# Reshaping a nanobody against a Klebsiella metallo-beta-lactamase domain-containing protein

Our target was a metallo-beta-lactamase domain-containing protein from Klebsiella.

Target sequence: MQTYQTGDSLIFKVPEREISLQPAALYPEAFPVAEAEAVIQPIALSIHSWVVQTPYDLIVIDTATGNGRERGGNPLYHQLNTPYLENLRAARVNPEDVTLVLLTHLHTDHVGWNTVWQDDRWVPLFPNARYLCSAKSCRG

Starting nanobody, numbered sequentially along the chain: QVQLQESGGGLVQAGGSLRLSCAVSGISAMFLIVYWYRQAPGKQRELVAIIPRYRPPEYADSAKGRFTISRDNTKNTVYLQMDNLKPEDTAVYYCNAELPFDDYWGQGTQVTVSS

Computed backbone of the complex, before any changes:
């Protein structure tokens, strides 16, 4: 995985998974049936967190889908078993050191690892973090 | 490229002091988690001290009260101050630094404590 340095910050991804979707599943208005015989290659989408390390804050931007969630059998979200926690550890992100979690959207695949299943209950993955959502993203 | 260079080892009498340095190049030391390990002949490498990014330093039981790890970001260097040295502290000392997904090692510096 690559890290990016800008000023006094390091920025990197913590991946959860990659999914393959046909463009029409994402943008049905942009891909009408008129070219049904054309072979359109699926696009790969990364589901991940961004992490920003600053001198004072450890920031997680979005928390992906989560494992073991009841999502009505939807194969994109239901009862996943991804290596997200292992990838977080590999990136040297200690959950107790995370000071901010920034949520860009309140959708299933952006908030999943806000909690983790532990000792018969869901507990915060980042117990010392403040959770923030931008006004634009939280409207609606 | 990130590189680590240890210095400050040598021969010292029991009860003496040494300060080891781990000079960092290629990145600011502020981004690193830095470990000091040591390895005596015929023994496994063992952890001595850790300086995390956002938490206080931690020490192995053998080092507590005698050793101090610190970071000087203006000199881009991590130190291990070793006081009240004992013959059993004789070892090659290595610094190890971690970034997300990567880690780096110095070449080691010999510390020899005579009785």
């Amino acid at each position: 995985m690559q890290t990016y340095q800008t000023g006094d910050s390091l920025i990197f991804k913590v991946p959860e998974r990659e999914i393959s979707l046909q463009p029409a599943a994402l943008y049905p208005e942009a891909f009408p049936v008129a070219e049904a015989e054309a072979v359109i290659q699926p696009i790969a989408l990364s589901i991940h967190s961004w992490v920003v390390q600053t001198p004072y804050d450890l920031i997680v931007i979005d928390t992906a889908t989560g494992n073991g969630r009841e999502r009505g059998g939807n194969p994109l979200y239901h009862q996943l078993n991804t290596p997200y926690l292992e990838n977080l550890r590999a990136a040297r992100v200690n959950p107790e050191d995370v000071t901010l979690v920034l949520l860009t959207h309140l959708h299933t695949d952006h908030v999943g690892w806000n909690t983790v299943w532990q000792d018969d209950r869901w507990v915060p993955l980042f117990p010392n973090a403040r959770y923030l959502c931008s006004a634009k993203s939280c409207r609606g | 490229q990130v590189q680590l260079q240890e210095s400050g080892g040598g021969l010292v009498q029991a009860g003496g002091s040494l300060r080891l340095s781990c000079a960092v190049s290629g990145i600011s030391a502020m981004f690193l988690i830095v470990y000091w390990y040591r390895q005596a002949p015929g023994k496994q490498r063992e952890l001595v001290a850790i300086i995390p990014r956002y938490r206080p330093p931690e020490y192995a039981d053998s080092a507590k009260g005698r050793f101090t790890i610190s970071r000087d970001n203006t000199k881009n260097t991590v130190y291990l101050q070793m006081d009240n040295l004992k013959p059993e502290d004789t070892a090659v000392y290595y610094c190890n630094a971690e970034l997300p997904f990567d880690d780096y090692w110095g070449q080691g510096t010999q510390v020899t404590v005579s009785s």

Every structure and outcome you will meet here was computed, and none was measured at the bench.

## Y54F

So, Y54F versus the baseline, our best design so far: the variant was predicted to bind more weakly. In the nanobody's CDR2, Tyr54 had rested against the target's Tyr56, Asp57, Leu58 and Asp97 and hydrogen-bonded to the backbone of Thr54 and Asp57. Phenylalanine lacks the hydroxyl, which probably served as an anchor, and this variant could not be placed reliably. We kept tyrosine.

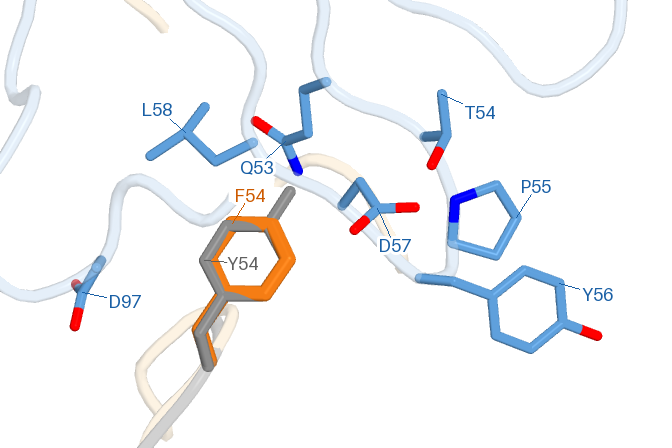
Y54F near the target's Thr54, Asp57 and Asp97, with the old side chain gray, the new one orange and target residues blue. Throughout, dashed lines are the polar contacts of just the one model drawn; the text goes by what most predictions agree on, which may be fewer bonds.

## F101L

The F101L variant was set against the baseline, and its predicted binding was judged far worse. Phe101, in CDR3, had lain against the target's Met1, Phe12, Ala90 and Ala91, with a backbone hydrogen bond to Ala90. Leucine yielded no trustworthy complex, suggesting that this mostly nonpolar patch needed a broad ring. Phenylalanine stayed.

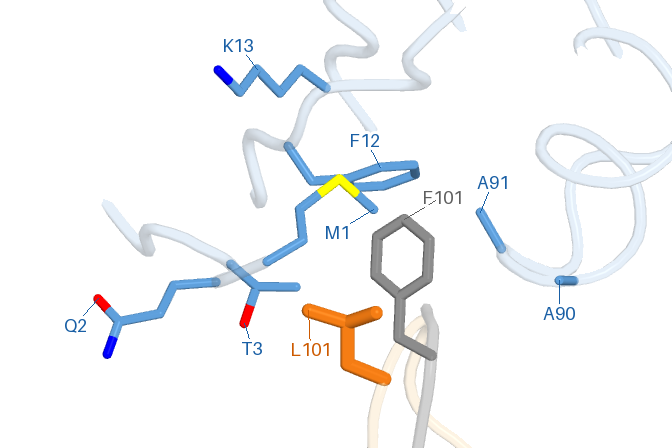
F101L with the target's Met1, Phe12, Ala90 and Ala91.

## P100V

We checked P100V in silico, and it looked like a wash. Next door in CDR3, Pro100 had touched the target's Thr3, Leu10, Phe12 and Ala91. Valine, also compact and nonpolar, gave up Leu10 but made a backbone hydrogen bond to the target's Arg92, which the nanobody's Ile33 and Phe101 now reached too. The changes apparently balanced, and we kept proline.

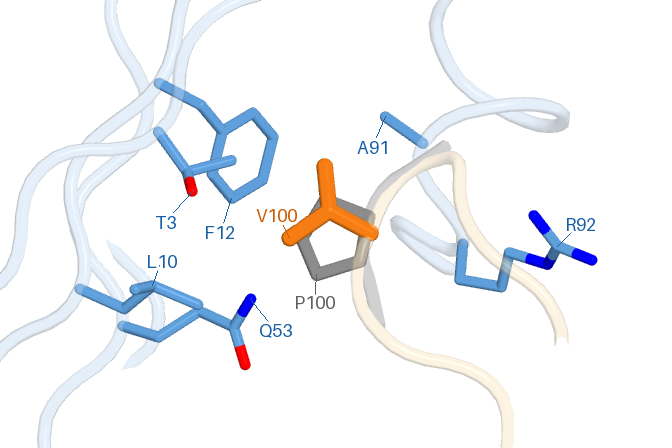
P100V with the target's Thr3, Leu10, Phe12, Ala91 and Arg92.

## P100E

Under P100E, predicted binding to the target was far worse. No dependable structure emerged, but think about where proline had been: against the target's Leu10, Phe12 and Ala91. Glutamate would bring a longer, charged side chain into that greasy spot, probably shedding water with little in return. Proline remained.

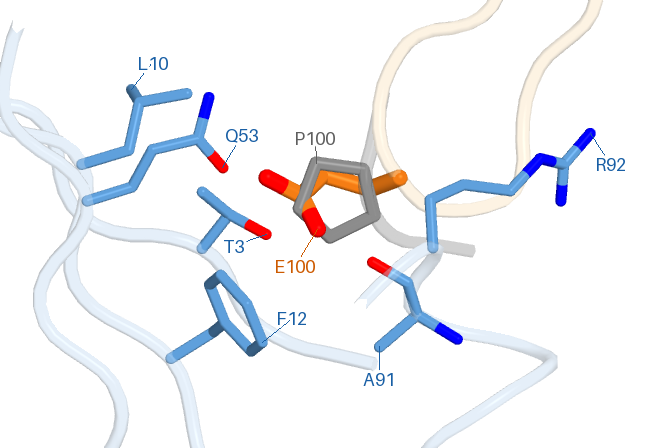
P100E with the target's Leu10, Phe12 and Ala91.

## E98L

So, E98L versus the baseline: the variant was predicted to bind more tightly. Glu98, in CDR3, had formed a salt bridge with the target's Arg92. Leucine kept the contact without the charge, while the nanobody's Phe101 traded the target's Ala90 for Thr3. Why would losing a salt bridge help? The contacts didn't settle it, though exposed ion pairs often contribute little, and leucine may have suited arginine's hydrocarbon stem. This became the baseline.

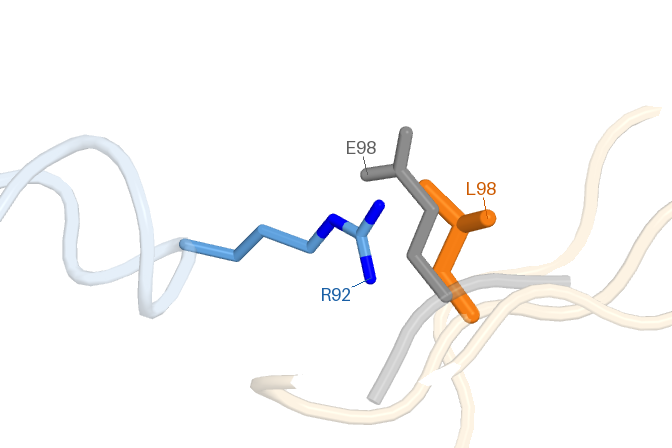
E98L beside the target's Arg92.

## R53G

When R53G was compared with the new baseline, its computed binding was judged far worse. Arg53, in CDR2, had leaned on the target's Gln53 and hydrogen-bonded both to it and to the Thr54 backbone. With glycine, the binding mode became uncertain. Removing the side chain plausibly cost contact and loosened the loop, so arginine stayed.

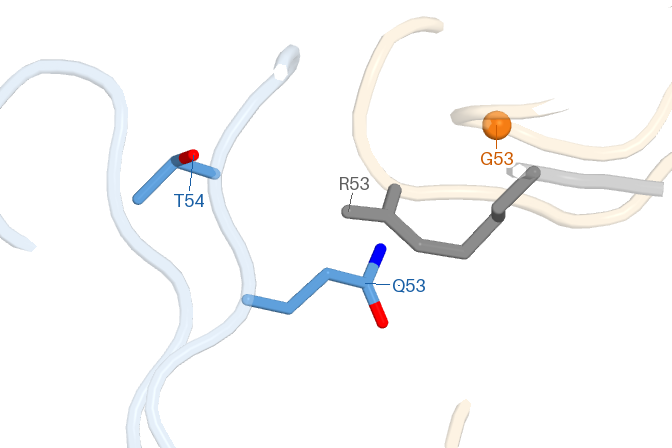
R53G with the target's Gln53 and Thr54.

## F101Y

Checked in silico, F101Y looked like an upgrade. The baseline's Phe101 had touched the target's Met1, Gln2, Thr3, Phe12 and Ala91. Tyrosine lay against Met1, Ala90 and Ala91, regained the backbone bond to Ala90 and hydrogen-bonded to the Lys13 backbone. The nanobody's Tyr54 also picked up the target's Tyr56. Keeping the ring while adding a polar anchor was the likely advantage, and we carried it forward.

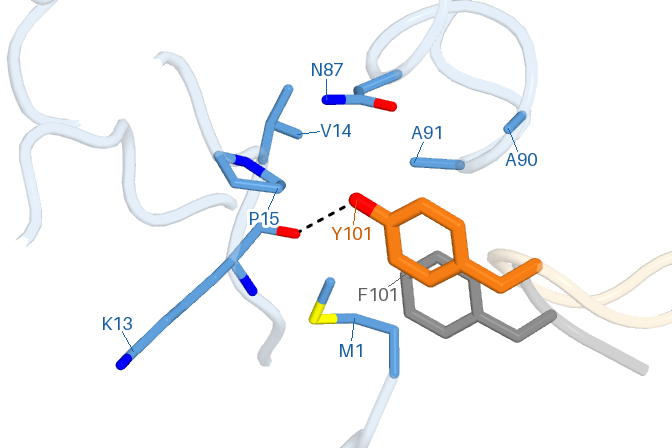
F101Y with the target's Met1, Lys13, Ala90 and Ala91.

## Y54F revisited

Under Y54F, now alongside Leu98 and Tyr101, predicted binding was again worse. This time we could see the ring still touching the target's Gln53, Asp57, Leu58 and Asp97, but the Tyr56 contact and the bonds to the Thr54 and Asp57 backbone were gone. Farther off, the nanobody's Met30 left the target's Asp8, and Tyr101 gained Phe12 but lost its Ala90 bond. That supported the hydroxyl as an anchor, and Tyr54 stayed.

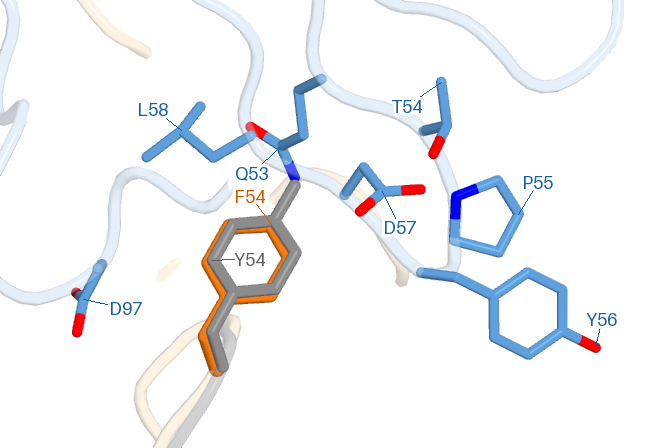
Y54F with the target's stretch from Gln53 to Leu58, and Asp97.

## M30Q

So, M30Q versus the baseline: the two were predicted to bind about equally. In CDR1, Met30 had rested against the target's Asp8, and glutamine hydrogen-bonded to it instead. An amide suits a carboxylate, but so does water, so the new bond may have bought little. We kept methionine.

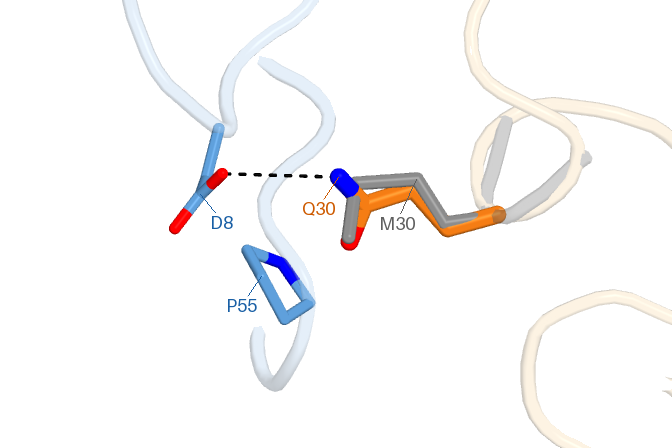
M30Q with the target's Asp8 and Pro55.

## D102G

The D102G variant was weighed against the baseline, and its modelled binding was judged roughly equivalent. Asp102, in CDR3, had only grazed the target's Arg92, and glycine made a backbone hydrogen bond to it. The acidic side chain seemed to matter little, but with no clear gain we left it in place.

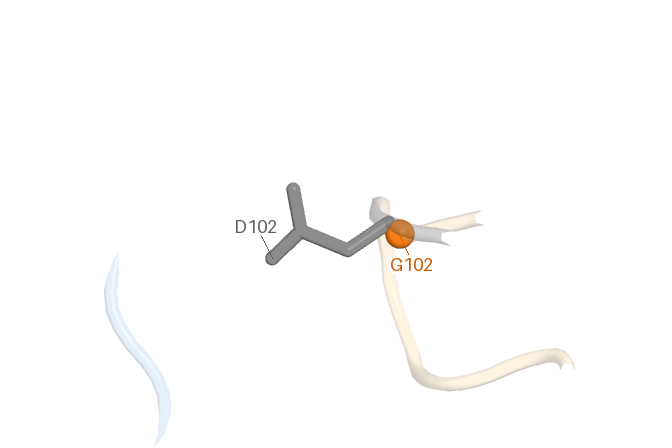
D102G, with no target residue close enough to be drawn.

## R53P

We checked R53P in silico, and it looked like a downgrade. Arg53 had pressed against the target's Gln53 and bonded to the Thr54 backbone, whereas proline hardly reached Gln53. CDR1 contacts shifted too: the nanobody's Met30 exchanged the target's Asp8 for Pro55, and Phe31 picked up Gln53. Proline may have been too short, or too restrictive for the loop. Arginine stayed.

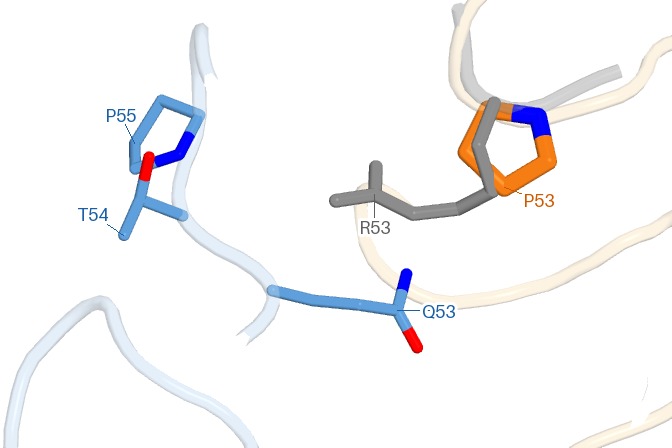
R53P with the target's Gln53, Thr54 and Pro55.

## L99Y

Under L99Y, predicted binding to the target was better. Leu99, in CDR3, had contributed only a backbone hydrogen bond to the target's Arg92. Tyrosine preserved that bond, settled against Thr3 and Leu10, and hydrogen-bonded to Thr3. A ring tipped with a hydroxyl seemed well matched to this partly greasy, partly polar surface. This became our baseline.

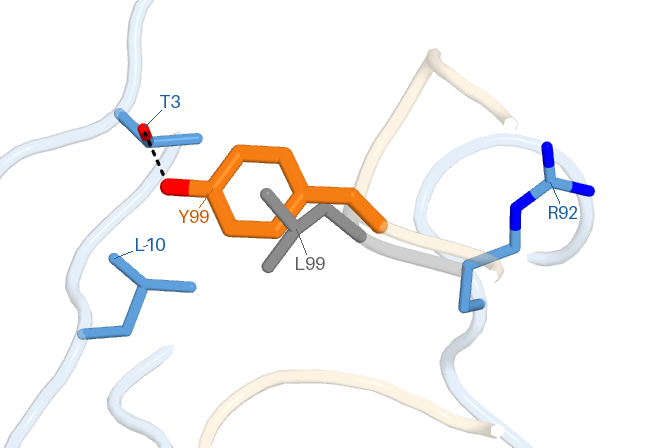
L99Y with the target's Thr3, Leu10 and Arg92.

## Y99E

So, Y99E versus that baseline: the variant was predicted to bind far more weakly. Notice that glutamate still hydrogen-bonded to the target's Thr3 and, through its backbone, to Arg92. What vanished was the packing against Thr3 and Leu10, while the nanobody's Tyr101 lost its hold on the target's Ala90 and met Phe12. Hydrogen bonds apparently could not make up for swapping a ring for a charge. We kept Tyr99.

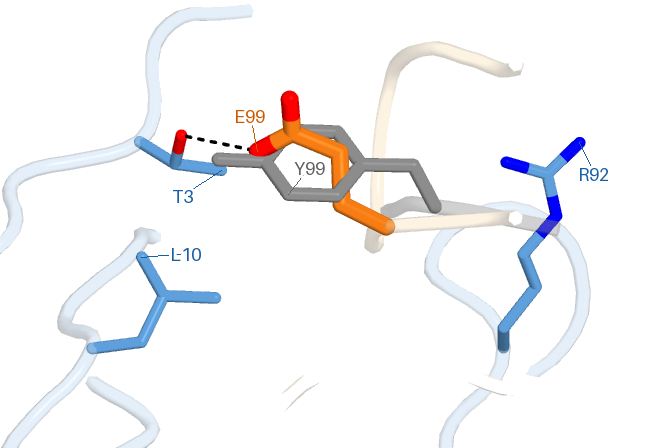
Y99E with the target's Thr3, Leu10 and Arg92.

## P100I

Set against the baseline, the P100I variant's predicted binding was judged far worse. Pro100 had nestled against the target's Leu10, Phe12 and Ala91, and isoleucine gave no reliable arrangement. Since valine had been tolerated, perhaps there was no room for an extra carbon. But that was before the neighbouring mutations, so size may not have been the whole story. Proline stayed.

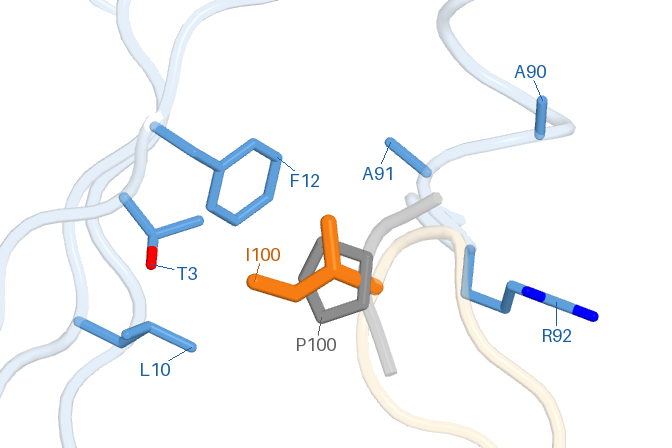
P100I with the target's Leu10, Phe12 and Ala91.

## L98I

Checked in silico, L98I looked like a large downgrade. Isoleucine touched the target's Arg92, as leucine had, yet the nanobody's Tyr99 and Asp102 both lost their backbone hydrogen bonds to that arginine. These side chains are isomers, but isoleucine branches closer to the backbone, which may have distorted CDR3. We retained leucine.

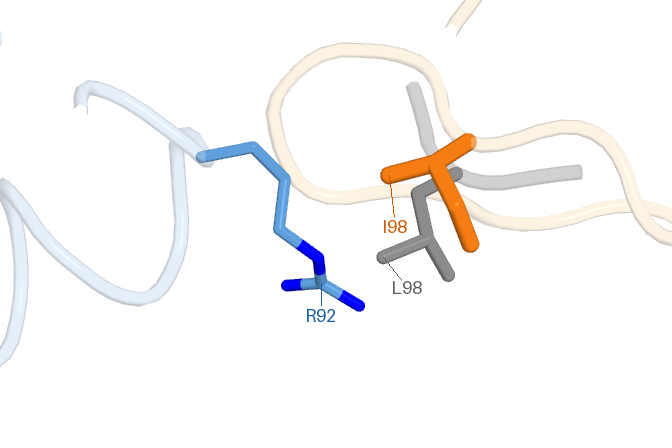
L98I beside the target's Arg92.

## R53L

Under R53L, predicted binding was essentially unaffected. Leucine lost arginine's bond to the target's Thr54 backbone but still lay against Gln53, which the nanobody's Tyr54 now touched as well. Taken with glycine and proline, this suggested that reaching Gln53 mattered more than the charge or the bond. Arginine remained in the baseline.

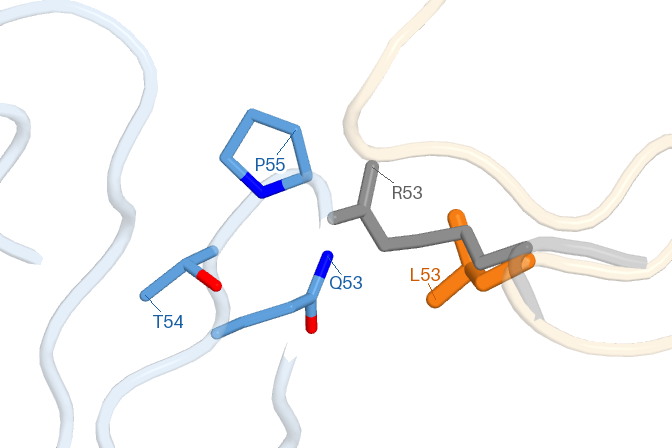
R53L with the target's Gln53, Thr54 and Pro55.

## Y101L

So, Y101L versus the baseline: the variant was expected to bind far more weakly. Tyr101 had covered the target's Met1, Ala90 and Ala91 and bonded to the Lys13 and Ala90 backbone. Leucine, with neither ring nor hydroxyl, again left the complex uncertain, strengthening the case for an aromatic residue. Tyrosine stayed.

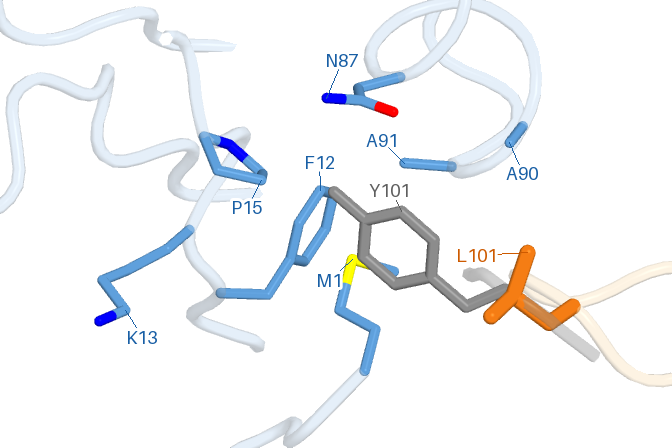
Y101L with the target's Met1, Lys13, Ala90 and Ala91.

## F31Q

The F31Q variant was compared with the baseline, and its computed binding was judged far worse. Phe31, in CDR1, had spread across the target's Gln5, Asp8, Ser9 and Leu10. Glutamine packed only against Leu10, though it hydrogen-bonded to Gln53 and the Asp8 backbone. The nanobody's Ile27 gained the target's Leu10, Met30 moved from Asp8 to Pro55, and Tyr99 lost its bonds to Thr3 and Arg92. The ring had probably helped seat both loops, and we kept it.

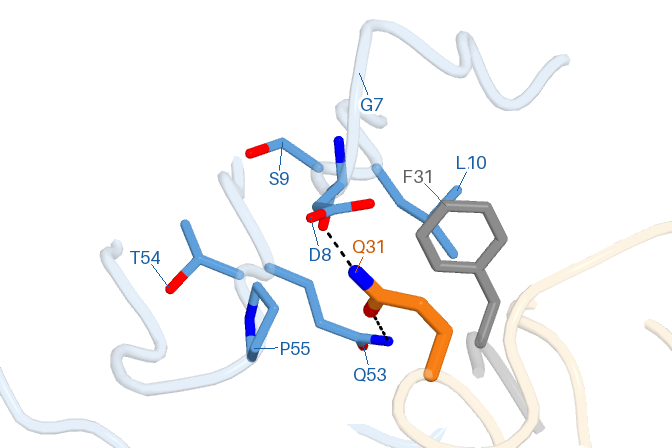
F31Q with the target's Asp8, Ser9, Leu10 and Gln53.

## The resulting design

The best design carried E98L, L99Y and F101Y, all in CDR3. It was predicted to bind far better than the start, with moderate confidence in the modelled interface.

Final nanobody: QVQLQESGGGLVQAGGSLRLSCAVSGISAMFLIVYWYRQAPGKQRELVAIIPRYRPPEYADSAKGRFTISRDNTKNTVYLQMDNLKPEDTAVYYCNALYPYDDYWGQGTQVTVSS

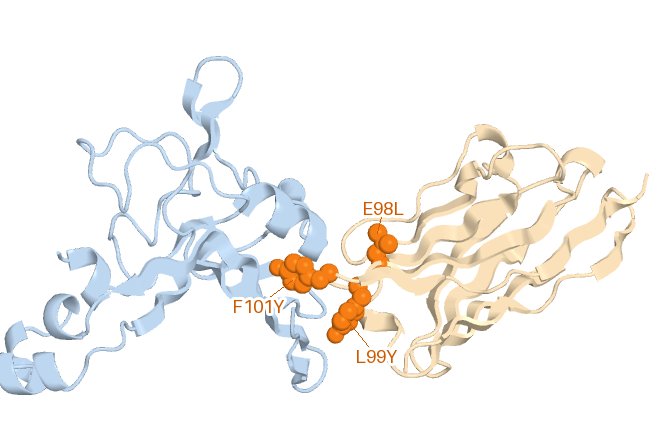
The whole final complex, with the target pale blue, the nanobody pale orange and side chains that differ from the start as orange spheres.

## What this target wanted

So what should you take home? The predictions favored aromatic rings at nanobody positions 31, 54, 99 and 101. Phe31 covered the target's surface around Leu10, while the tyrosines paired packing with hydrogen bonds: Tyr54 to the target's Thr54 and Asp57 backbone, Tyr99 to Thr3, and Tyr101 to the Lys13 backbone.

They also favored leucine at nanobody position 98 against the target's Arg92, a compact nonpolar residue such as proline at 100, and a side chain at 53 able to reach the target's Gln53, as arginine and leucine did. The nanobody's Arg55 formed a salt bridge with the target's Asp97 but was never varied, and positions 30 and 102 tolerated the substitutions tried.

The predictions argued against glutamate at nanobody positions 99 and 100, isoleucine at 98 and 100, glycine or proline at 53, leucine at 101, glutamine at 31 and removing the hydroxyl at 54. In these models, hydrogen bonds seemed to help most when they came with close packing.